# Reshaping a minibinder against phosphopantetheine adenylyltransferase

Phosphopantetheine adenylyltransferase is an enzyme of coenzyme A biosynthesis, and this one comes from a bacterium of the Terrabacteria group.

Target sequence: MKKRAIYPGSFDPVTNGHIDIVTRASNIFDEICIGVTQNQDKTSLFTIEERIALLQTCFESNSKIIIESFNGLLVDFAQSKKINTIIRGLRAVSDFDFEFQMSLTNRKLYNQLDTVFLMTDAKYSYLSSSLVKKLAFYKGDVSIFVPECVEDALKKGHHNE

The starting design was a helical minibinder of 85 residues.

Starting sequence: MTELQKLIKEFVESGGENFKELKDYLFENPEAVIKQISKKEFKYLLKGAKKYYKDLDSEQQNVVENIFAILGYNDKDEIEDILSQ

The two are predicted to dock like this:
């Protein structure tokens, strides 16, 4: 059986930190489902379709990558896909308490579910989609933090919204 | 009122003083959050949390963030953005 895992997130937008995690995970798993969440309480910078399209561009040459959107709880999505492994990235020590509790909670809700943590490259330790959005809003340089397709998408006027 | 609802009410009203009790309860009973928190109660938690979130220490903030994680928010930074508005 293939080793399958889910890498969940909003990816609004995808960053070089996310790409680093997927690249590292590709050395471990045979298939990685990037699960794009649709959160209802926050207006995303990019539509769900735009986020999926950017991810597809980033991973078009990697046959291990499947990209799907989902609503609701991660544990329900994992169960529906019959995937028992979640990938999470750890950037800094301050993330560990949150990620540890989230993983224990998810396992309690779906006992077969387990979480694999992967460490990002140190140069991405404080990189987030939120940081990228803030930099773009203030017209800062994002080129070292995101793929070219994301930088281009940000320049096409999304940061004016 | 359920035990979870009482713990959430105390957390909101005290500015997070009972964070340890709430944390212990959530760890033992994460399904209770899903089953017992109505939209009205979620709005109450959110409104209260926004008022004092930045004044909480990191451990207290983590408890608030874990409630949101149980409710389907997968990104800590996203939760922080919501709570900082």
């Amino acid at each position: 059986m293939k080793k399958r895992a889910i890498y969940p997130g909003s990816f609004d937008p995808v960053t070089n930190g996310h790409i680093d995690i997927v690249t590292r995970a590709s050395n471990i798993f045979d298939e990685i489902c990037i699960g794009v969440t649709q959160n209802q309480d926050k207006t995303s910078l990019f539509t769900i379709e735009e986020r999926i399209a950017l991810l597809q561009t980033c991973f078009e040459s990697n046959s291990k990558i499947i990209i799907e959107s989902f609503n609701g709880l991660l544990v329900d999505f994992a169960q529906s896909k019959k995937i028992n492994t979640i990938i999470r990235g750890l950037r800094a020590v301050s993330d560990f308490d949150f990620e540890f509790q989230m993983s224990l909670t998810n396992r309690k809700l779906y006992n077969q579910l387990d979480t694999v943590f992967l460490m990002t490259d140190a140069k991405y330790s404080y990189l987030s989609s939120s940081l990228v959005k803030k930099l773009a809003f203030y017209k800062g340089d994002v080129s070292i933090f995101v793929p070219e397709c994301v930088e281009d998408a940000l320049k096409k006027g999304h940061h004016n919204e | 009122m359920t035990e979870l609802q009482k713990l959430i009410k105390e957390f909101v009203e005290s500015g997070g003083e009972n964070f340890k009790e709430l944390k212990d309860y959530l760890f033992e009973n994460p399904e209770a959050v899903i089953k017992q928190i109505s939209k009205k109660e979620f709005k109450y938690l959110l409104k209260g949390a926004k008022k004092y979130y930045k004044d909480l220490d990191s451990e207290q903030q983590n408890v608030v963030e874990n409630i949101f994680a149980i409710l389907g928010y997968n990104d800590k930074d996203e939760i922080e953005d919501i709570l900082s508005q």

The site on the target spans a helical face, including F98, Q101, T105, K108 and L109, and a neighboring region of strands and loops around S10, T37, R88 and R91. All structures and outcomes here were computed, and none was measured. Each variant was compared with the parent sequence, the best design up to that point.

## N74Q

Lengthening this binder loop residue with N74Q was predicted to boost binding. The asparagine had offered only a backbone hydrogen bond to target R88. Glutamine kept that bond and also settled against target P8, G9, T37 and L74, suggesting that its extra methylene let it fill unused space. The neighboring binder residues G72 and Y73 picked up target N39 and Q40. This variant became the parent sequence.

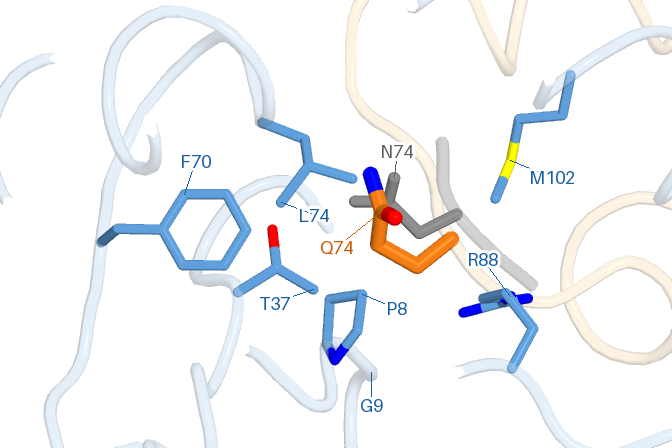
N74Q near target G9, T37 and R88, with the old side chain in gray, the new one in orange and target residues in blue. Throughout, dashed lines are the polar contacts of just the one model drawn; only those that persist from model to model count as bonds in the text.

## I34K, E65I and Y73R

With I34K, E65I and Y73R, predicted affinity was far lower, and the binder could not be placed reliably. In the parent, I34 had rested against target L73 and L109, E65 against F98, and Y73 against Q40. A lysine facing leucines is a plausible liability, but any of the changes could have contributed.

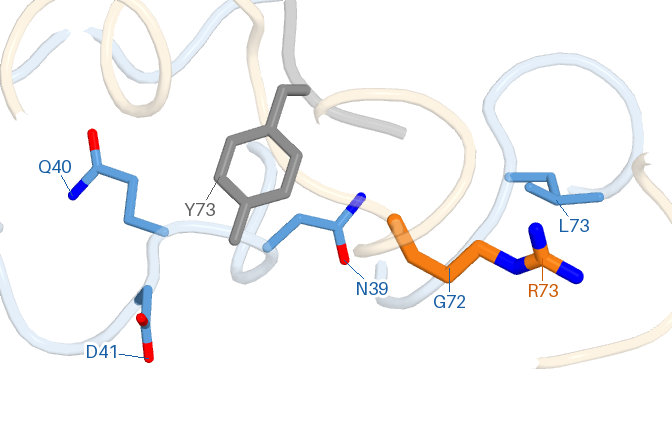
Y73R near target N39, Q40 and D41, with the variant laid onto the parent's pose.

## Q74E, E78W and I82L

The combination of Q74E, E78W and I82L scored below the parent. Glutamate 74 kept the backbone bond to target R88 but traded glutamine's snug fit for contact with M102. Tryptophan 78 reached target Q40 and T43 while giving up a hydrogen bond to S10 and a salt bridge to K133. Position 82 still only grazed target T43. Binder D75 also lost its bond to the backbone of target S10, so a looser grip there may have mattered.

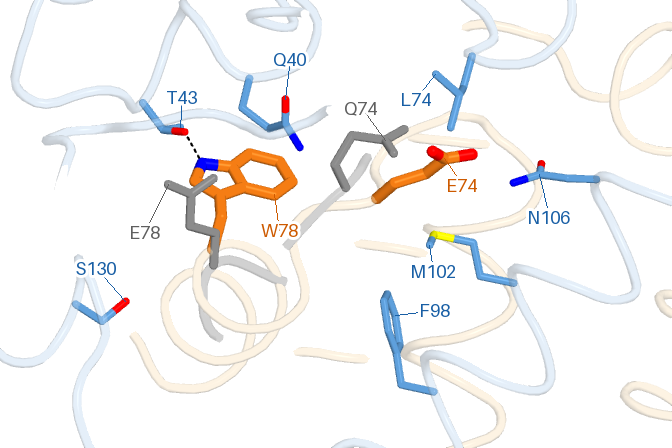
Q74E and E78W near target Q40, T43 and M102.

## F27K

On its own, F27K was predicted to diminish binding. The phenylalanine in the binder's second helix had leaned on target L104, whereas lysine merely brushed Q101 and K108. Losing a hydrophobic contact and bringing a positive charge near the target's lysine probably both hurt.

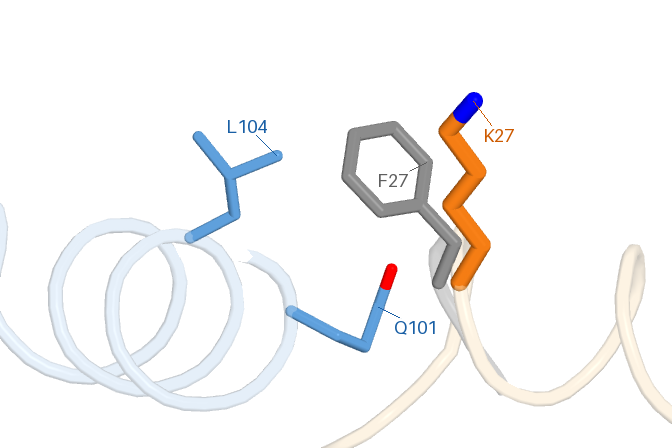
F27K beside target Q101 and L104.

## E28K, G72E and Q74W

Together, E28K, G72E and Q74W scored far below the parent. Reversing the charge at binder position 28 removed a salt bridge to target K108. Replacing glycine 72, whose flexibility may suit the loop, cost the backbone bond to target N39. Tryptophan 74 bonded to N39 instead, but abandoned both R88 and the surface around G9 and T37, perhaps because it was too bulky.

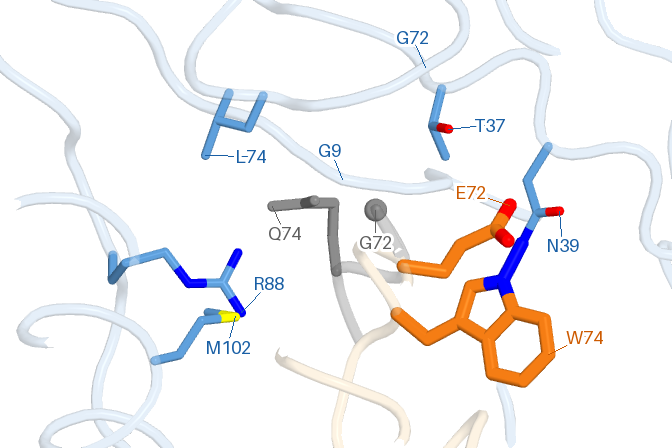
Q74W and G72E near target T37, N39 and R88.

## N66S, Q74E and D77Y

Predicted affinity fell sharply with N66S, Q74E and D77Y, and the binder moved on the target. Position 66 remained marginal. Glutamate 74 left glutamine's niche and hydrogen bonded to target S10 and H18. Tyrosine 77 lay against target R91, but lacked the aspartate's salt bridge to it and hydrogen bond to S128. Binder D75 took over the pairing with R91, which apparently did not compensate.

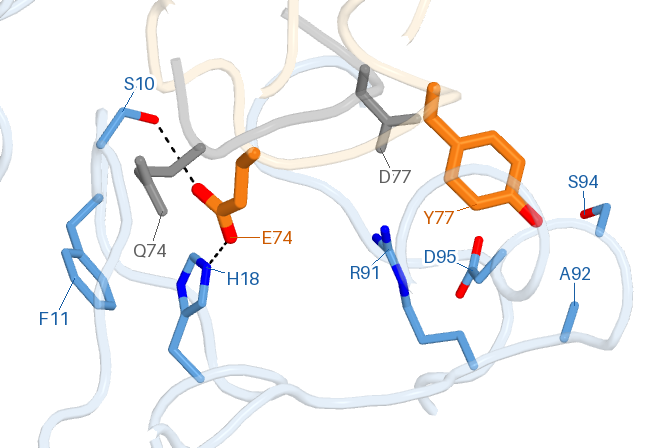
Q74E and D77Y near target S10, H18 and R91.

## I70Y, Y73S and D77N

The variant carrying I70Y, Y73S and D77N scored far below the parent and yielded no trustworthy complex. It put a large ring where isoleucine had met target T105, shrank the residue touching Q40, and neutralized the partner of R91. Their separate effects could not be distinguished.

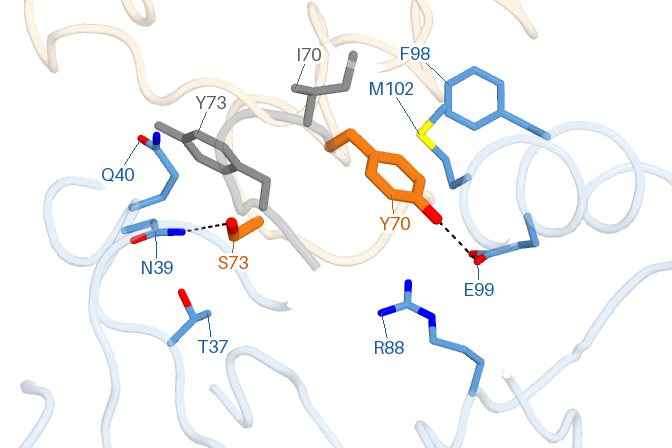
Y73S and I70Y near target Q40, F98 and M102.

## P30W, N62R and N66L

P30W, N62R and N66L were predicted to diminish binding greatly. Arginine 62, replacing a peripheral asparagine, formed a salt bridge with target D95, and leucine 66 nestled against F98, Q101 and M102. However, tryptophan 30 kept only T105 of the proline's target partners, losing K108 and L109. The binder sat differently, without its E28 salt bridge or G72 backbone bond. The local gains seem to have come at the expense of the overall fit.

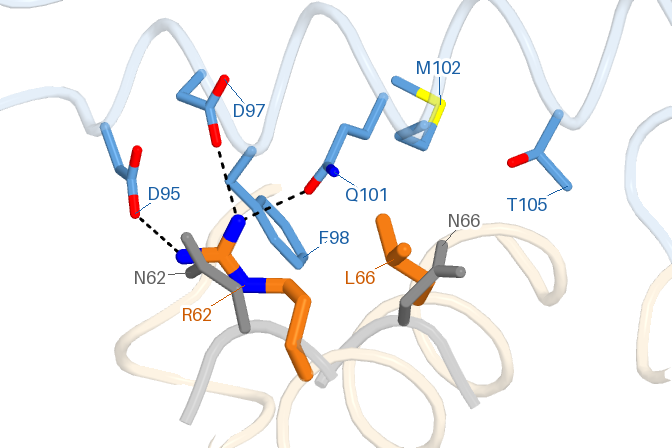
N62R and N66L near target D95, F98 and Q101.

## L46V, Q74R and D77F

Introducing L46V, Q74R and D77F left predicted affinity far lower, with no dependable binding position. Binder L46 had no lasting contact with the target. The other changes placed a positive charge near target R88 and removed the acid paired with R91, both plausibly unfavorable beside arginines.

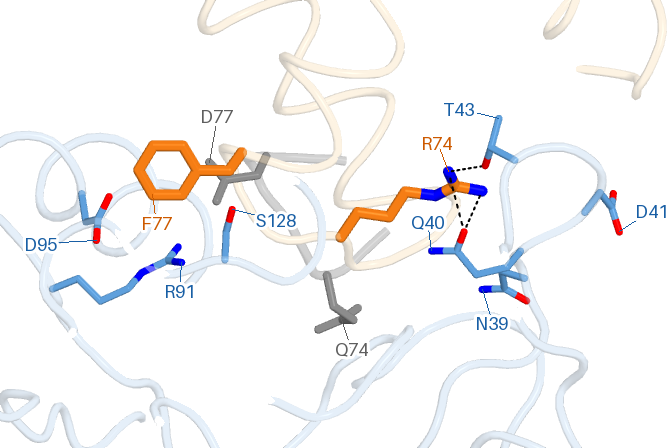
Q74R and D77F near target N39, Q40 and R91.

## L71N

The single change L71N scored below the parent. The leucine had only skimmed target N39 and L73, and asparagine made no persistent contact, so the interface explains little. A polar residue here may have disturbed the binder's own packing.

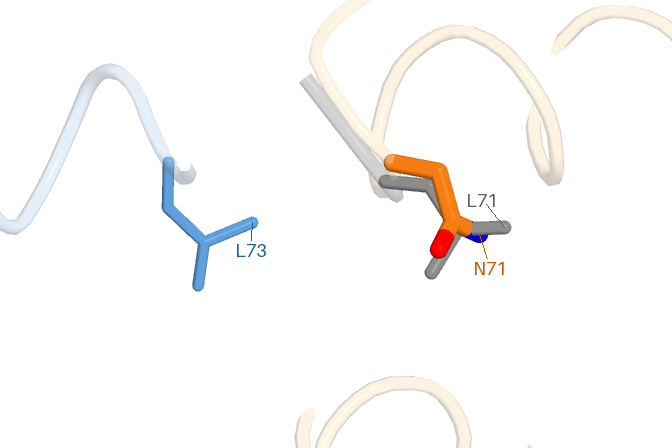
L71N beside target L73.

## A69L, D77S and E78P

A69L, D77S and E78P brought a steep drop in predicted affinity, and the complex could not be modelled with confidence. Leucine added bulk where alanine had met target F98. The other changes removed the acids paired with target R91 and K133, and proline may also have distorted the binder's last helix.

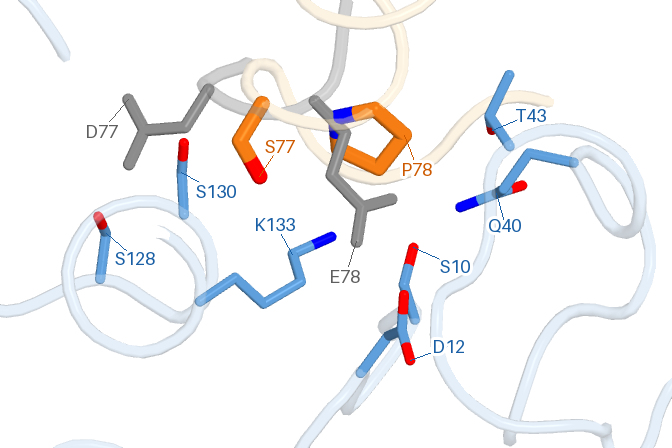
E78P and D77S near target S10, S128 and K133.

## N66L, E78D and I82D

With N66L, E78D and I82D, predicted affinity was higher. Leucine 66 turned a glancing touch into firm contact with target Q101. The shorter acid at 78 kept the hydrogen bond to target S10 and no longer crowded the negatively charged D12, although it gave up the K133 salt bridge. Aspartate 82 gained a hydrogen bond to target T43, despite lying near D41.

No change was tested alone, but this result suggests that N66L was not, by itself, the problem in its earlier combination. All three were carried into the new parent sequence.

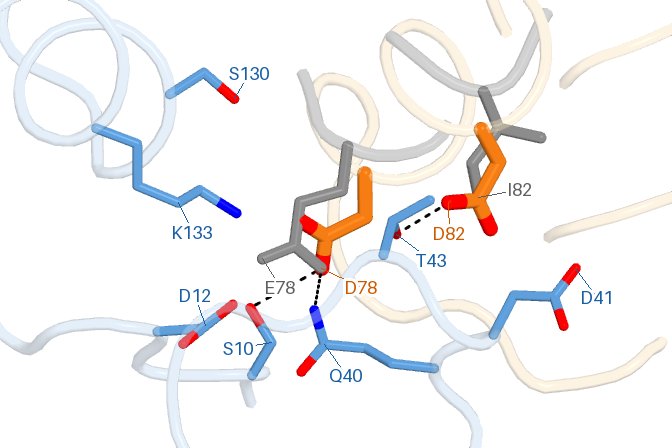
E78D and I82D near target S10, D12 and T43.

## F27K, E28M and D78N

The set F27K, E28M and D78N scored far below the new parent. Lysine 27 again lost target L104, and methionine 28 could not replace the salt bridge to K108. Asparagine 78 preserved the bond to target S10, so the visible damage lay mostly on the helical face, where binder L66 also slipped away from Q101.

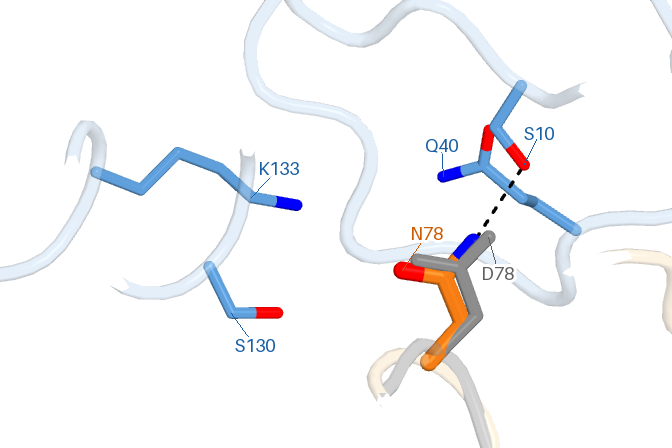
D78N near target S10 and K133.

## F27L, I67L and A69G

Combining F27L, I67L and A69G was predicted to boost binding. Leucine 27 stayed hydrophobic, unlike the earlier lysine, and lay against target Q101 rather than L104. Position 67 remained off the interface, and glycine 69 retained only a faint touch on target F98 and M102.

Elsewhere, binder N62 gained a hydrogen bond to target Q101, P30 regained T105 and Y73 regained Q40, while Q74 lost P8 and L74. Smaller side chains may have let the helices settle differently, though no single change can take the credit. This variant became the parent sequence.

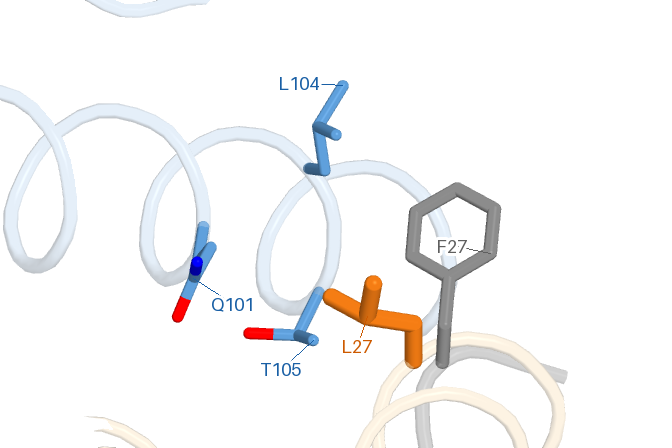
F27L beside target Q101, L104 and T105.

## I70L, Y73R and D75E

Predicted affinity was much lower with I70L, Y73R and D75E, and no convincing arrangement emerged. In the parent, I70 had touched target T105, Y73 had touched Q40, and D75 had hydrogen bonded to S10 while pairing with R88. Glutamate may have been too long for that network, but Y73R had also appeared in an earlier variant that could not be placed.

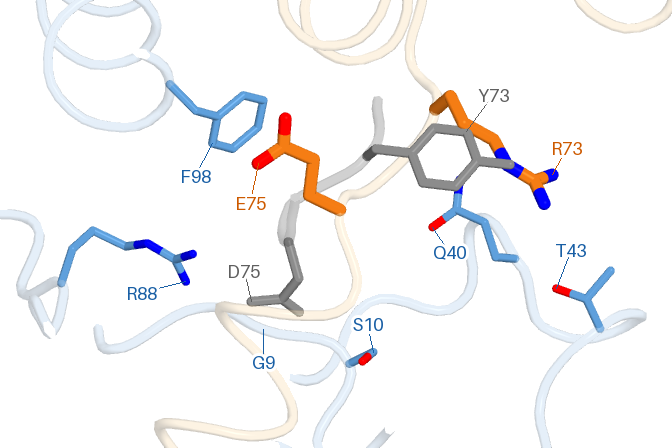
D75E and Y73R near target S10, Q40 and R88, with the variant laid onto the parent's pose.

## P30M, I34V and D82E

P30M, I34V and D82E scored far below the parent. Methionine 30 and the smaller valine 34 each lost target L109, while glutamate 82 kept the hydrogen bond to T43. Binder E31 picked up L109, but L27, E28 and I70 lost their hold on target Q101, K108 and T105, pointing to a poorer fit along that helix.

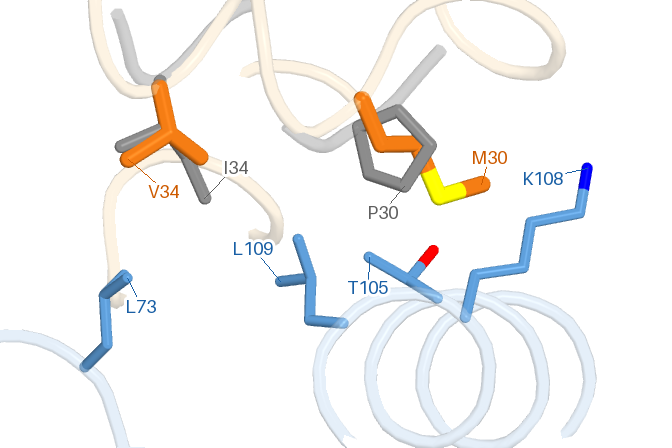
P30M and I34V near target L73, K108 and L109.

## What this target wants

The best design combined F27L, N66L, I67L, A69G, N74Q, E78D and I82D. It scored far above the starting design, with a confidently predicted interface.

Final sequence: MTELQKLIKEFVESGGENFKELKDYLLENPEAVIKQISKKEFKYLLKGAKKYYKDLDSEQQNVVELLFGILGYQDKDDIEDDLSQ

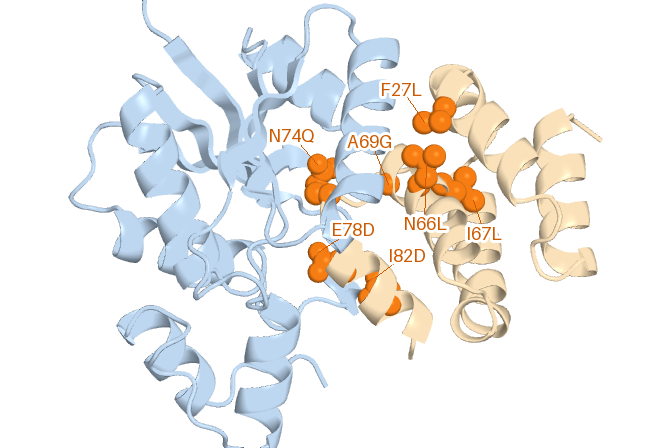
The final complex, with the target in pale blue, the binder in pale orange and side chains that differ from the start as orange spheres.

On the target's helical face, the predictions favor nonpolar binder side chains: L27 and L66 against Q101, P30 and I34 against L109, I70 against T105, and I79 against F98. An acid at binder position 28 complements target K108.

In the binder's loop, they favor glutamine at 74, reaching toward target G9 and T37, with G72 and Y73 preserved beside it. Short acids suit the stretch that follows: binder D75 for target S10 and R88, D77 for R91, D78 for S10, D81 for S130 and D82 for T43.

The clearest things to avoid are lysine at binder position 27 and asparagine at 71, each predicted to diminish binding on its own. Every variant that replaced P30, Y73, Q74 or D77 also scored below its parent, but always alongside other changes, so those preferences are less certain.